# Design review: a minibinder against a Bacillales phage-like protein

Target, a phage-like protein from Bacillales (possibly a single domain): MKLVLRINGKPKTFTVSFVSGRMLRKTLEISKNTNFNNVTLEALDTLVEFVVELFEKQFTVDEFYDGIEADKLLQSVMDCIYQVTGKAAKALEPLSDPNA

Starting binder, 76 residues: SRKRRRELEEALSLLKELLAFILRQIDFAENQYKKHKKDKNFDKESTKQFIKKLKDQKKDIQRMIKNVEKLLEALD

Here is the predicted structure of the unmutated complex.
């Protein structure tokens, strides 16, 4: 997963390749408890904290809010969630193979 | 065989949770497209590509669910 934040006036790219089972569980919990059609300030802070944890705290909540373009904030969160879901589905695919 | 049944049941449960989650994400993304498609500042092309990715992911998970259900049926 990749995220680009503007830090100290320059774009910086952050990457994560490992997603723990704890982070997958947290992704599902956030999805169940969040109304994405009406995101409150509390829900937004929770989503940003999730992204910071997903990227292993390579950046802070303040660095995320300061470094992300406002119109890309929610889409960036949704992209991260999409990638976690994709990794989970890929890990389950061998169990669904009728030839296994 | 009881161990394999349990593994398949756990996989099925998680796949169904992932499917429910993806359906909510598709609903959100399609609503964003409908609300903003005439807004000049809205990146409709990027949103359409994201919806396509979600629908492809949905299709893969639905296929896995059907396969796991068939494997469980075969154990009975």
């Amino acid at each position: 997963m990749k995220l680009v934040l503007r830090i100290n006036g320059k774009p910086k790219t952050f990457t994560v390749s490992f997603v723990s089972g704890r982070m997958l569980r947290k992704t599902l919990e956030i999805s169940k408890n969040t109304n994405f059609n009406n995101v409150t300030l509390e829900a937004l802070d929770t989503l940003v904290e999730f992204v910071v944890e997903l990227f292993e705290k390579q950046f802070t909540v303040d660095e995320f809010y300061d470094g992300i373009e406002a119109d890309k904030l929610l889409q960036s969160v949704m992209d991260c969630i999409y990638q976690v879901t994709g990794k989970a589905a890929k890990a389950l695919e061998p169990l669904s193979d009728p030839n296994a | 065989s009881r161990k394999r049944r349990r593994e398949l049941e756990e996989a099925l449960s998680l796949l169904k949770e992932l499917l429910a989650f993806i359906l909510r994400q598709i609903d959100f993304a399609e609503n964003q497209y409908k609300k903003h498609k005439k807004d000049k500042n809205f990146d409709k092309e990027s949103t359409k590509q994201f919806i396509k990715k979600l629908k492809d992911q949905k299709k893969d998970i639905q296929r896995m669910i059907k396969n796991v259900e068939k494997l469980l049926e075969a154990l009975d």

The site was a largely helical target surface running from L74 to P98, joined by S31, K32 and the loop bearing F36 and N37. Binder helix 1 stretched from target L92 and L95 to that loop, while helix 2 followed target Y82, A89, E93 and S96.

All structures and binding changes here reflect computational predictions, not measurements. Each variant was compared with the parent sequence, meaning the best design up to that point.

## 1. F28Y

Predicted affinity following F28Y was about the same as that of the parent sequence. On helix 1, F28 had rested against target F36, N37, L74 and M78, and tyrosine kept all but L74. Elsewhere, binder L14 reached target L24, and binder N67 hydrogen-bonded to the backbone of target S96. The added hydroxyl seemed tolerated, but the variant was not adopted.

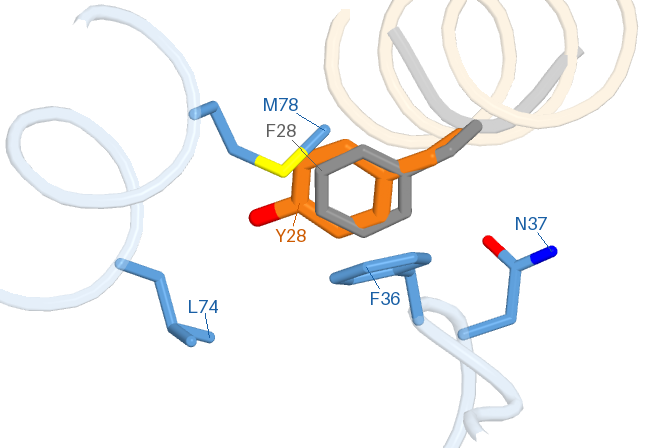
F28Y beside target F36, N37, L74 and M78, with the old side chain gray, the new one orange and target residues blue. Here and below, any dashes link polar atoms that lie close in one sampled model; only those that persist from model to model count as bonds in the text.

## 2. L15I

The L15I variant showed reduced predicted binding and was set aside. Both side chains met target L92 from helix 1, and binder M64 now touched L92 too. The contacts did not explain the decline, though isoleucine's branch near the backbone may have suited this helical position less well.

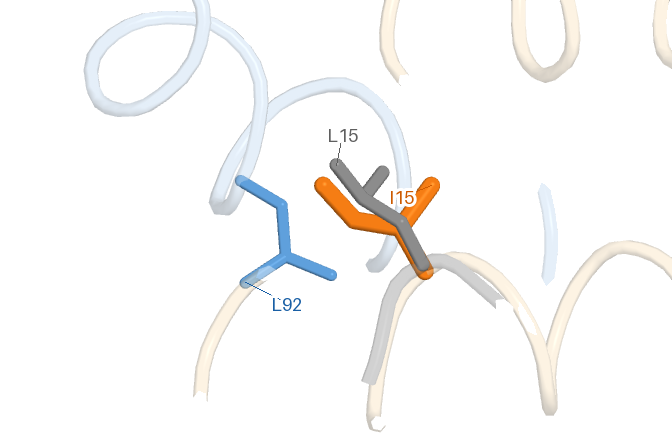
L15I next to target L92.

## 3. F21W

F21W left modelled affinity essentially unchanged. Midway along helix 1, F21 had contacted target S31, I81 and T85. Tryptophan retained these, reached target F36 and hydrogen-bonded to T85. The larger ring's extra contacts brought no evident gain, so the parent sequence stood.

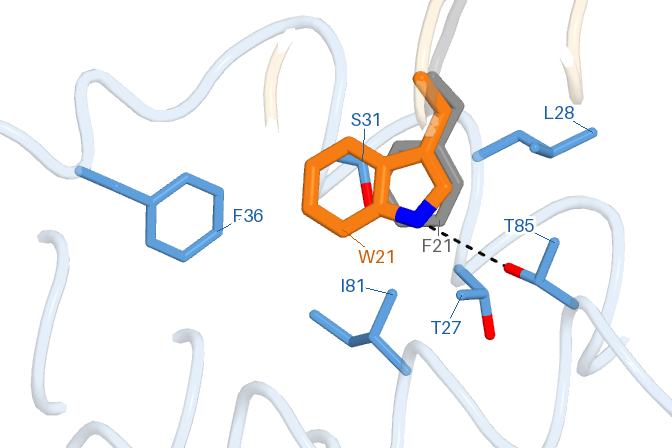
F21W among target S31, F36, I81 and T85.

## 4. F50N

F50N was predicted to be a setback. On helix 2, F50 had lain against target M78, D79 and Y82, whereas asparagine only grazed Q75 and D79. Binder L54 picked up target Y82, but binder E17 lost its salt bridge to target K32, and binder I22 left target T85. A small amide probably could not replace the ring's hydrophobic cover, and F50 stayed.

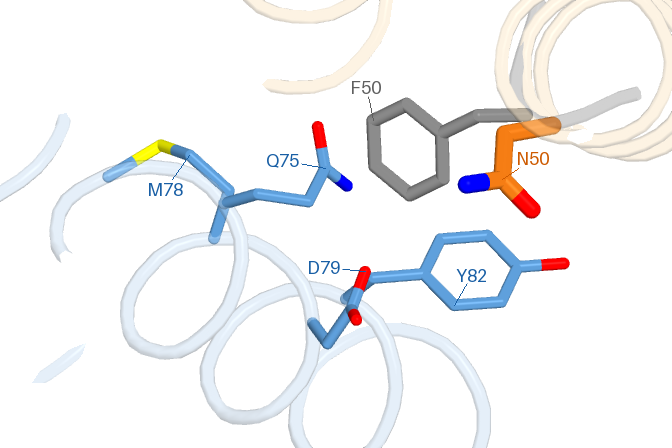
F50N with target Q75, M78, D79 and Y82.

## 5. E17W, R24H and N67T

Together, E17W, R24H and N67T were predicted to render the binder far less potent at binding. On helix 1, E17 had paired with target K32 and R24 had hydrogen-bonded to target S31; on helix 2, N67 had touched target S96. The variant could not be placed reliably and was dropped. Lost polar reach or added bulk may have contributed, but no single substitution could be blamed.

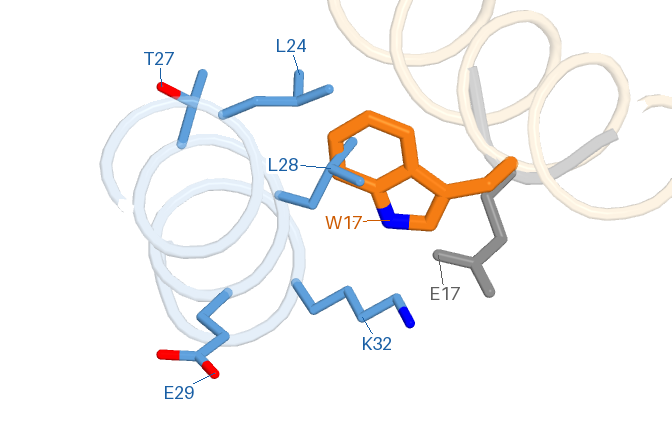
E17W near target L24, L28 and K32, with the variant laid onto the parent sequence's pose.

## 6. R4I, F28D and N67D

Computed affinity fell sharply following R4I, F28D and N67D, and none was kept. Binder R4, early in helix 1, had only brushed target A100, while binder F28 had sat against target F36, N37, L74 and M78, and binder N67 against target S96. No dependable binding mode emerged. Aspartate on that mostly nonpolar patch was a plausible liability, though it was never tested alone.

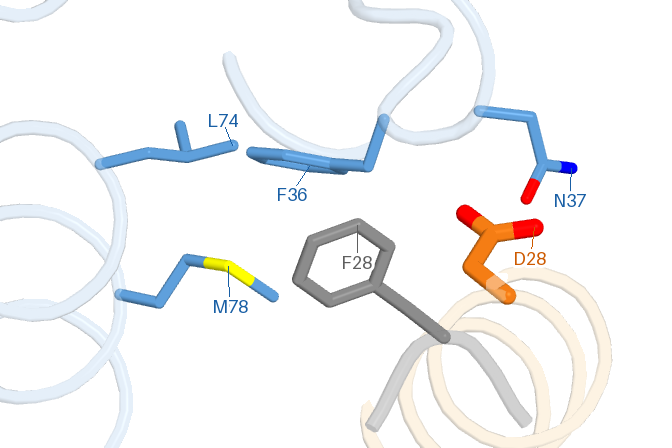
F28D with target F36, N37, L74 and M78.

## 7. L8I, L18G and K53L

The variant carrying L8I, L18G and K53L showed greatly reduced predicted binding and was discarded. On helix 1, L8 had skimmed target L95 and L18 had covered target T85 and A88; on helix 2, K53 had leaned on target Y82. The new complex was too uncertain to interpret. Glycine removes a side chain and destabilizes helices, making L18G a suspect, although the other substitutions could have contributed.

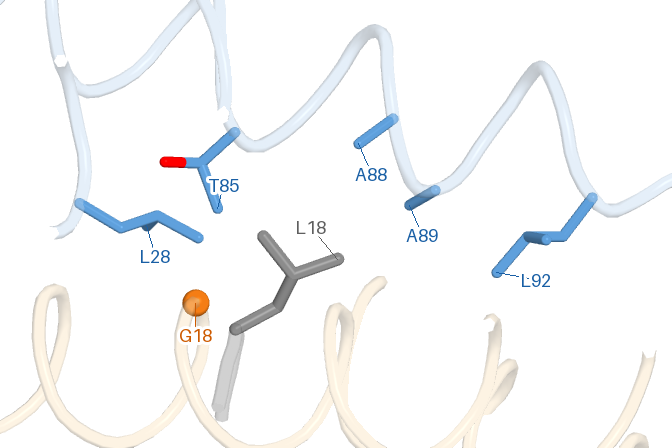
L18G facing target T85, A88, A89 and L92.

## 8. R24K, F28Y and V68I

Combining R24K, F28Y and V68I raised predicted affinity, and this variant became the parent sequence. Where binder R24 had hydrogen-bonded to target S31, lysine bonded to the backbone of target S31 and T34, whose carbonyls are natural partners for an ammonium group. Binder Y28 kept target F36, N37 and M78 but not L74, and I68, on helix 2, touched target S96 as valine had. Binder E17 lost its salt bridge to target K32.

F28Y alone had made little difference, which pointed to the other substitutions or to the combination, without singling one out.

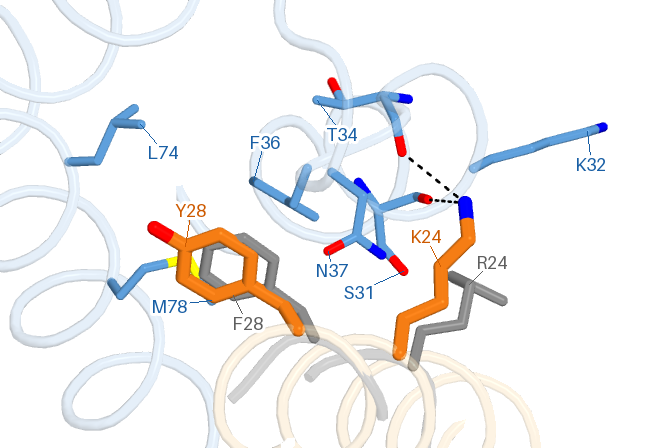
F28Y and R24K beside target S31, T34, F36, N37 and M78.

## 9. L14Y

L14Y was likely a step backward in modelled binding and was not retained. On helix 1, tyrosine preserved leucine's contact with target L92 and added target L28, and binder E17 regained target K32. However, binder L18 lost target T85, and binder K24 lost its bond to the backbone of target T34. The larger ring may have nudged the helix away from more useful contacts.

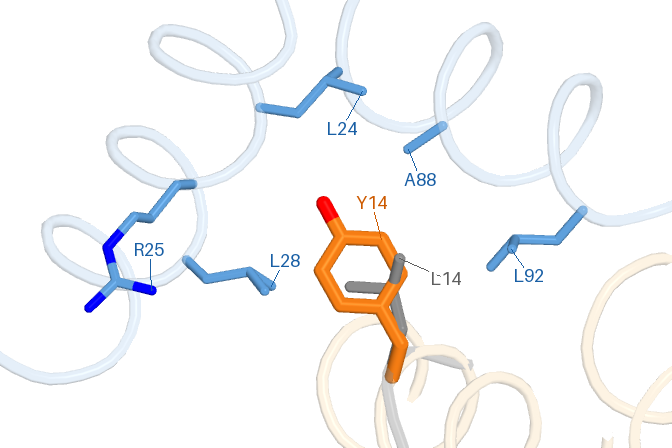
L14Y among target L24, L28, A88 and L92.

## 10. A11M

A11M was expected to make the binder much less potent at binding than the parent sequence. On helix 1, A11 had made only glancing contact with target L92 and L95, and with methionine no trustworthy arrangement was found. The contacts gave no clear cause, but there may have been too little room for a long side chain. Alanine stayed.

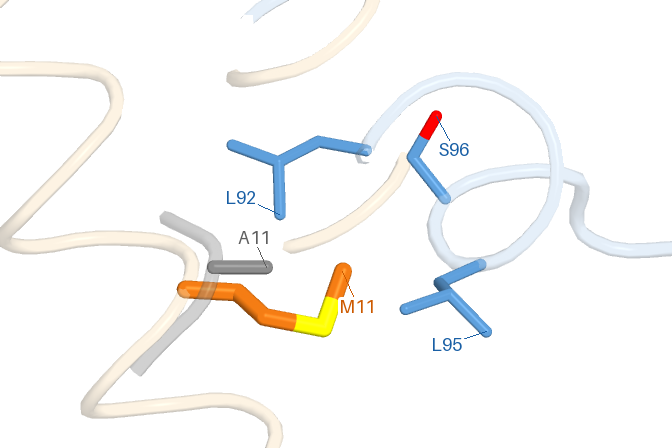
A11M near target L92, L95 and S96.

## 11. F21V

Predicted affinity increased greatly following F21V, which was carried into the new parent sequence. Binder F21 had by now been touching target T27, S31, F36 and I81; valine instead fitted against target L28, S31 and T85.

Binder K24 gained a hydrogen bond to the backbone of target K32, and binder N31 reached target N37. At target T85, binder Q57 exchanged packing for a hydrogen bond, while binder I22 lost contact. A compact nonpolar side chain plausibly let the helices settle in a way that neither phenylalanine nor tryptophan allowed.

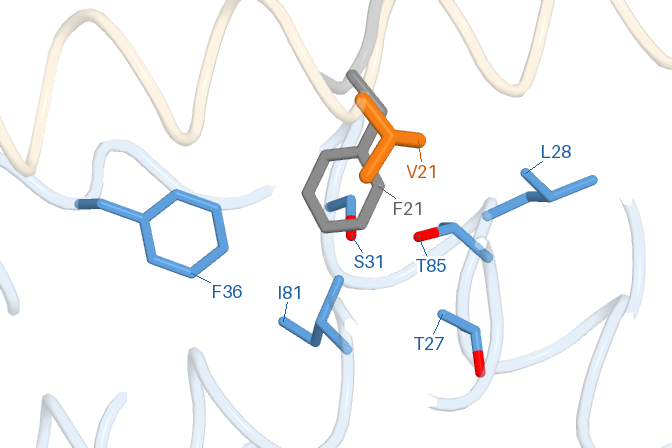
F21V among target T27, L28, S31, F36, I81 and T85.

## 12. V21D, Q25R and Y28R

The V21D, Q25R and Y28R variant showed far weaker computed binding and was rejected. Along helix 1, V21 had met target L28, S31 and T85, and Y28 had covered target F36 and M78. Between them, binder Q25 had touched target M78 and I81 and hydrogen-bonded to the M78 backbone. The variant's placement was unresolved. Burying charges on successive helical turns was probably costly, but their effects could not be separated.

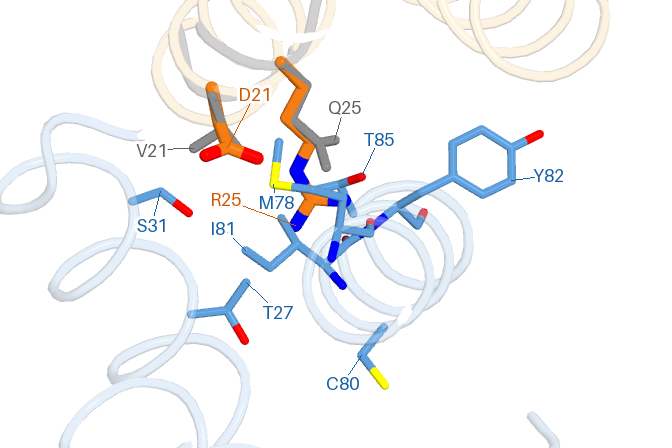
Q25R and V21D near target S31, M78, I81 and T85, with the variant laid onto the parent sequence's pose.

## 13. A11F, Q25E and Y28L

A11F, Q25E and Y28L together lowered predicted affinity steeply, and the parent sequence stood. No credible complex remained to inspect. On the binder, phenylalanine may have crowded target L92 and L95, glutamate lacked the amide donor for the backbone of target M78, and leucine removed the ring beside target F36 and M78. Any of these could have mattered.

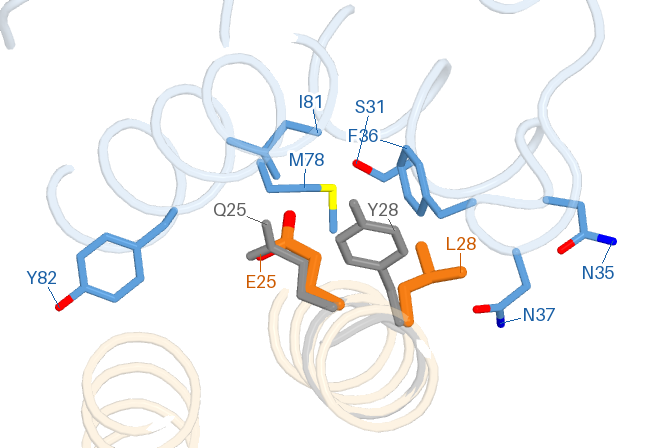
Q25E and Y28L near target F36, N37, M78 and I81, with the variant superimposed on the parent sequence's pose.

## 14. V21N

V21N was a predicted setback, so valine remained. Asparagine touched and hydrogen-bonded to target S31 but gave up valine's contacts with target L28 and T85. Binder Q25 and Q57 lost their hydrogen bonds to target M78 and T85, respectively, although binder I22 and Q57 again rested on T85. Since asparagine is also compact, the position appeared to need nonpolar character as well as small size.

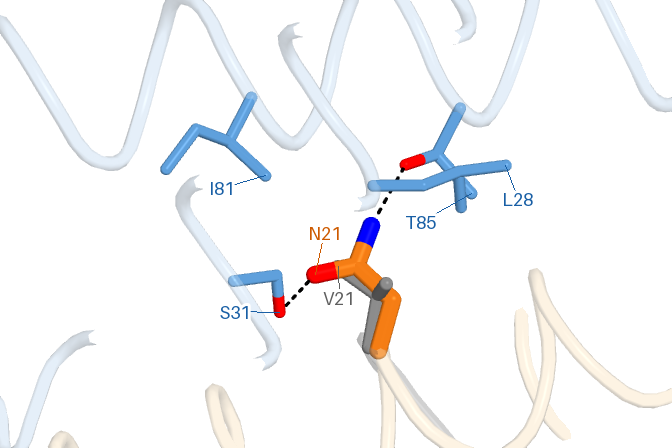
V21N with target L28, S31, I81 and T85.

## 15. H36F, M64Q and E69K

H36F, M64Q and E69K were predicted to leave the binder about equally potent at binding, and were not carried forward. Binder positions 36 and 69 had no consistent target contact before or after. On helix 2, M64 had lain across target A89, E93 and S96; glutamine kept the latter two and hydrogen-bonded to the A89 backbone. Binder D60 also came near the like-charged target E93. These effects may have been small or may have cancelled.

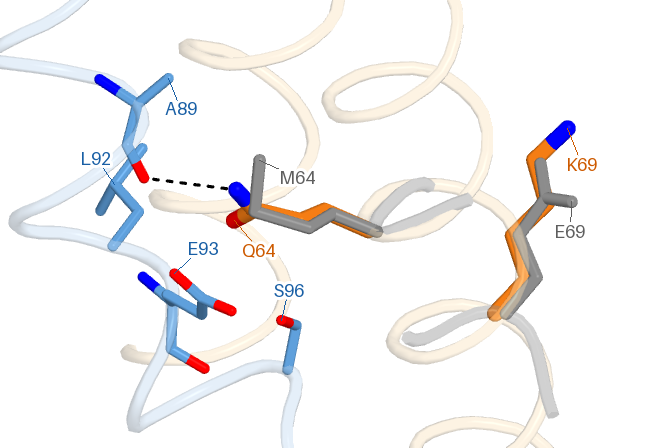
M64Q and E69K shown with target A89, L92, E93 and S96.

## 16. K53A

Modelled affinity was roughly maintained following K53A. Like lysine, alanine touched target Y82 from helix 2, suggesting that neither the long chain nor its charge was essential there. With no clear gain, the parent sequence kept K53.

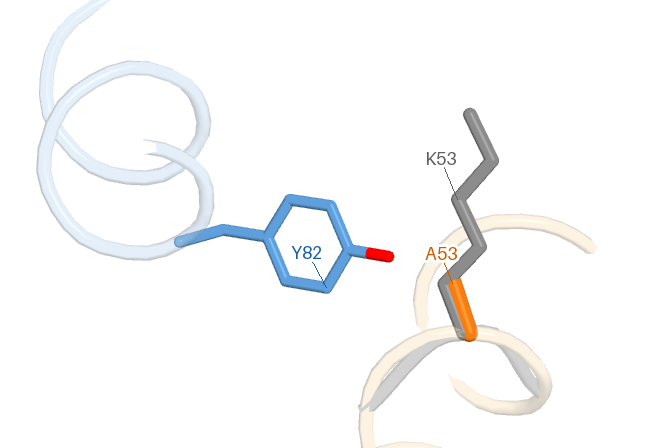
K53A against target Y82.

## The resulting design and what the target favored

The best design was variant 11, which carried F21V, R24K, F28Y and V68I and was predicted to bind far better than the start, with a confidently modelled interface.

Final sequence: SRKRRRELEEALSLLKELLAVILKQIDYAENQYKKHKKDKNFDKESTKQFIKKLKDQKKDIQRMIKNIEKLLEALD

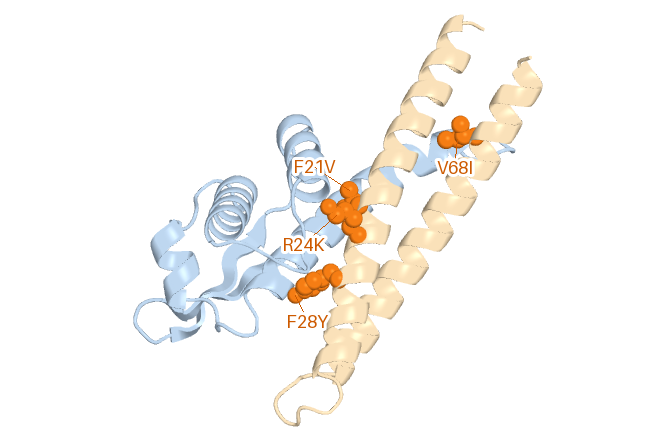
The whole final complex, with the target pale blue, the binder pale orange and side chains that differ from the start as orange spheres.

On binder helix 1, the predictions most clearly favored a compact nonpolar residue at 21, facing target L28, S31 and T85. They also favored alanine at 11 and leucines at 14 and 15, near target L92. Support was less direct, coming from combined substitutions, for leucine at 18, for lysine at 24 and glutamine at 25 as hydrogen-bond donors to the target backbone, and for an aromatic ring at 28, where phenylalanine and tyrosine fared alike.

On binder helix 2, the predictions favored phenylalanine over asparagine at 50, against target M78 and Y82. Binder L54, Q57, I61, R63, N67, I68 and L71 continued the interface toward target S96, though none was varied alone. Position 53 tolerated alanine, and 64 tolerated glutamine within a combined variant.

The predictions argued against extra bulk at binder positions 11 and 14, isoleucine at 15 and asparagine at 21 or 50, and more tentatively against glycine at 18 and charges at 21, 25 and 28. The salt bridge to target K32 appeared dispensable. Overall, they favored well-sized nonpolar side chains flanked by hydrogen bonds to the target backbone.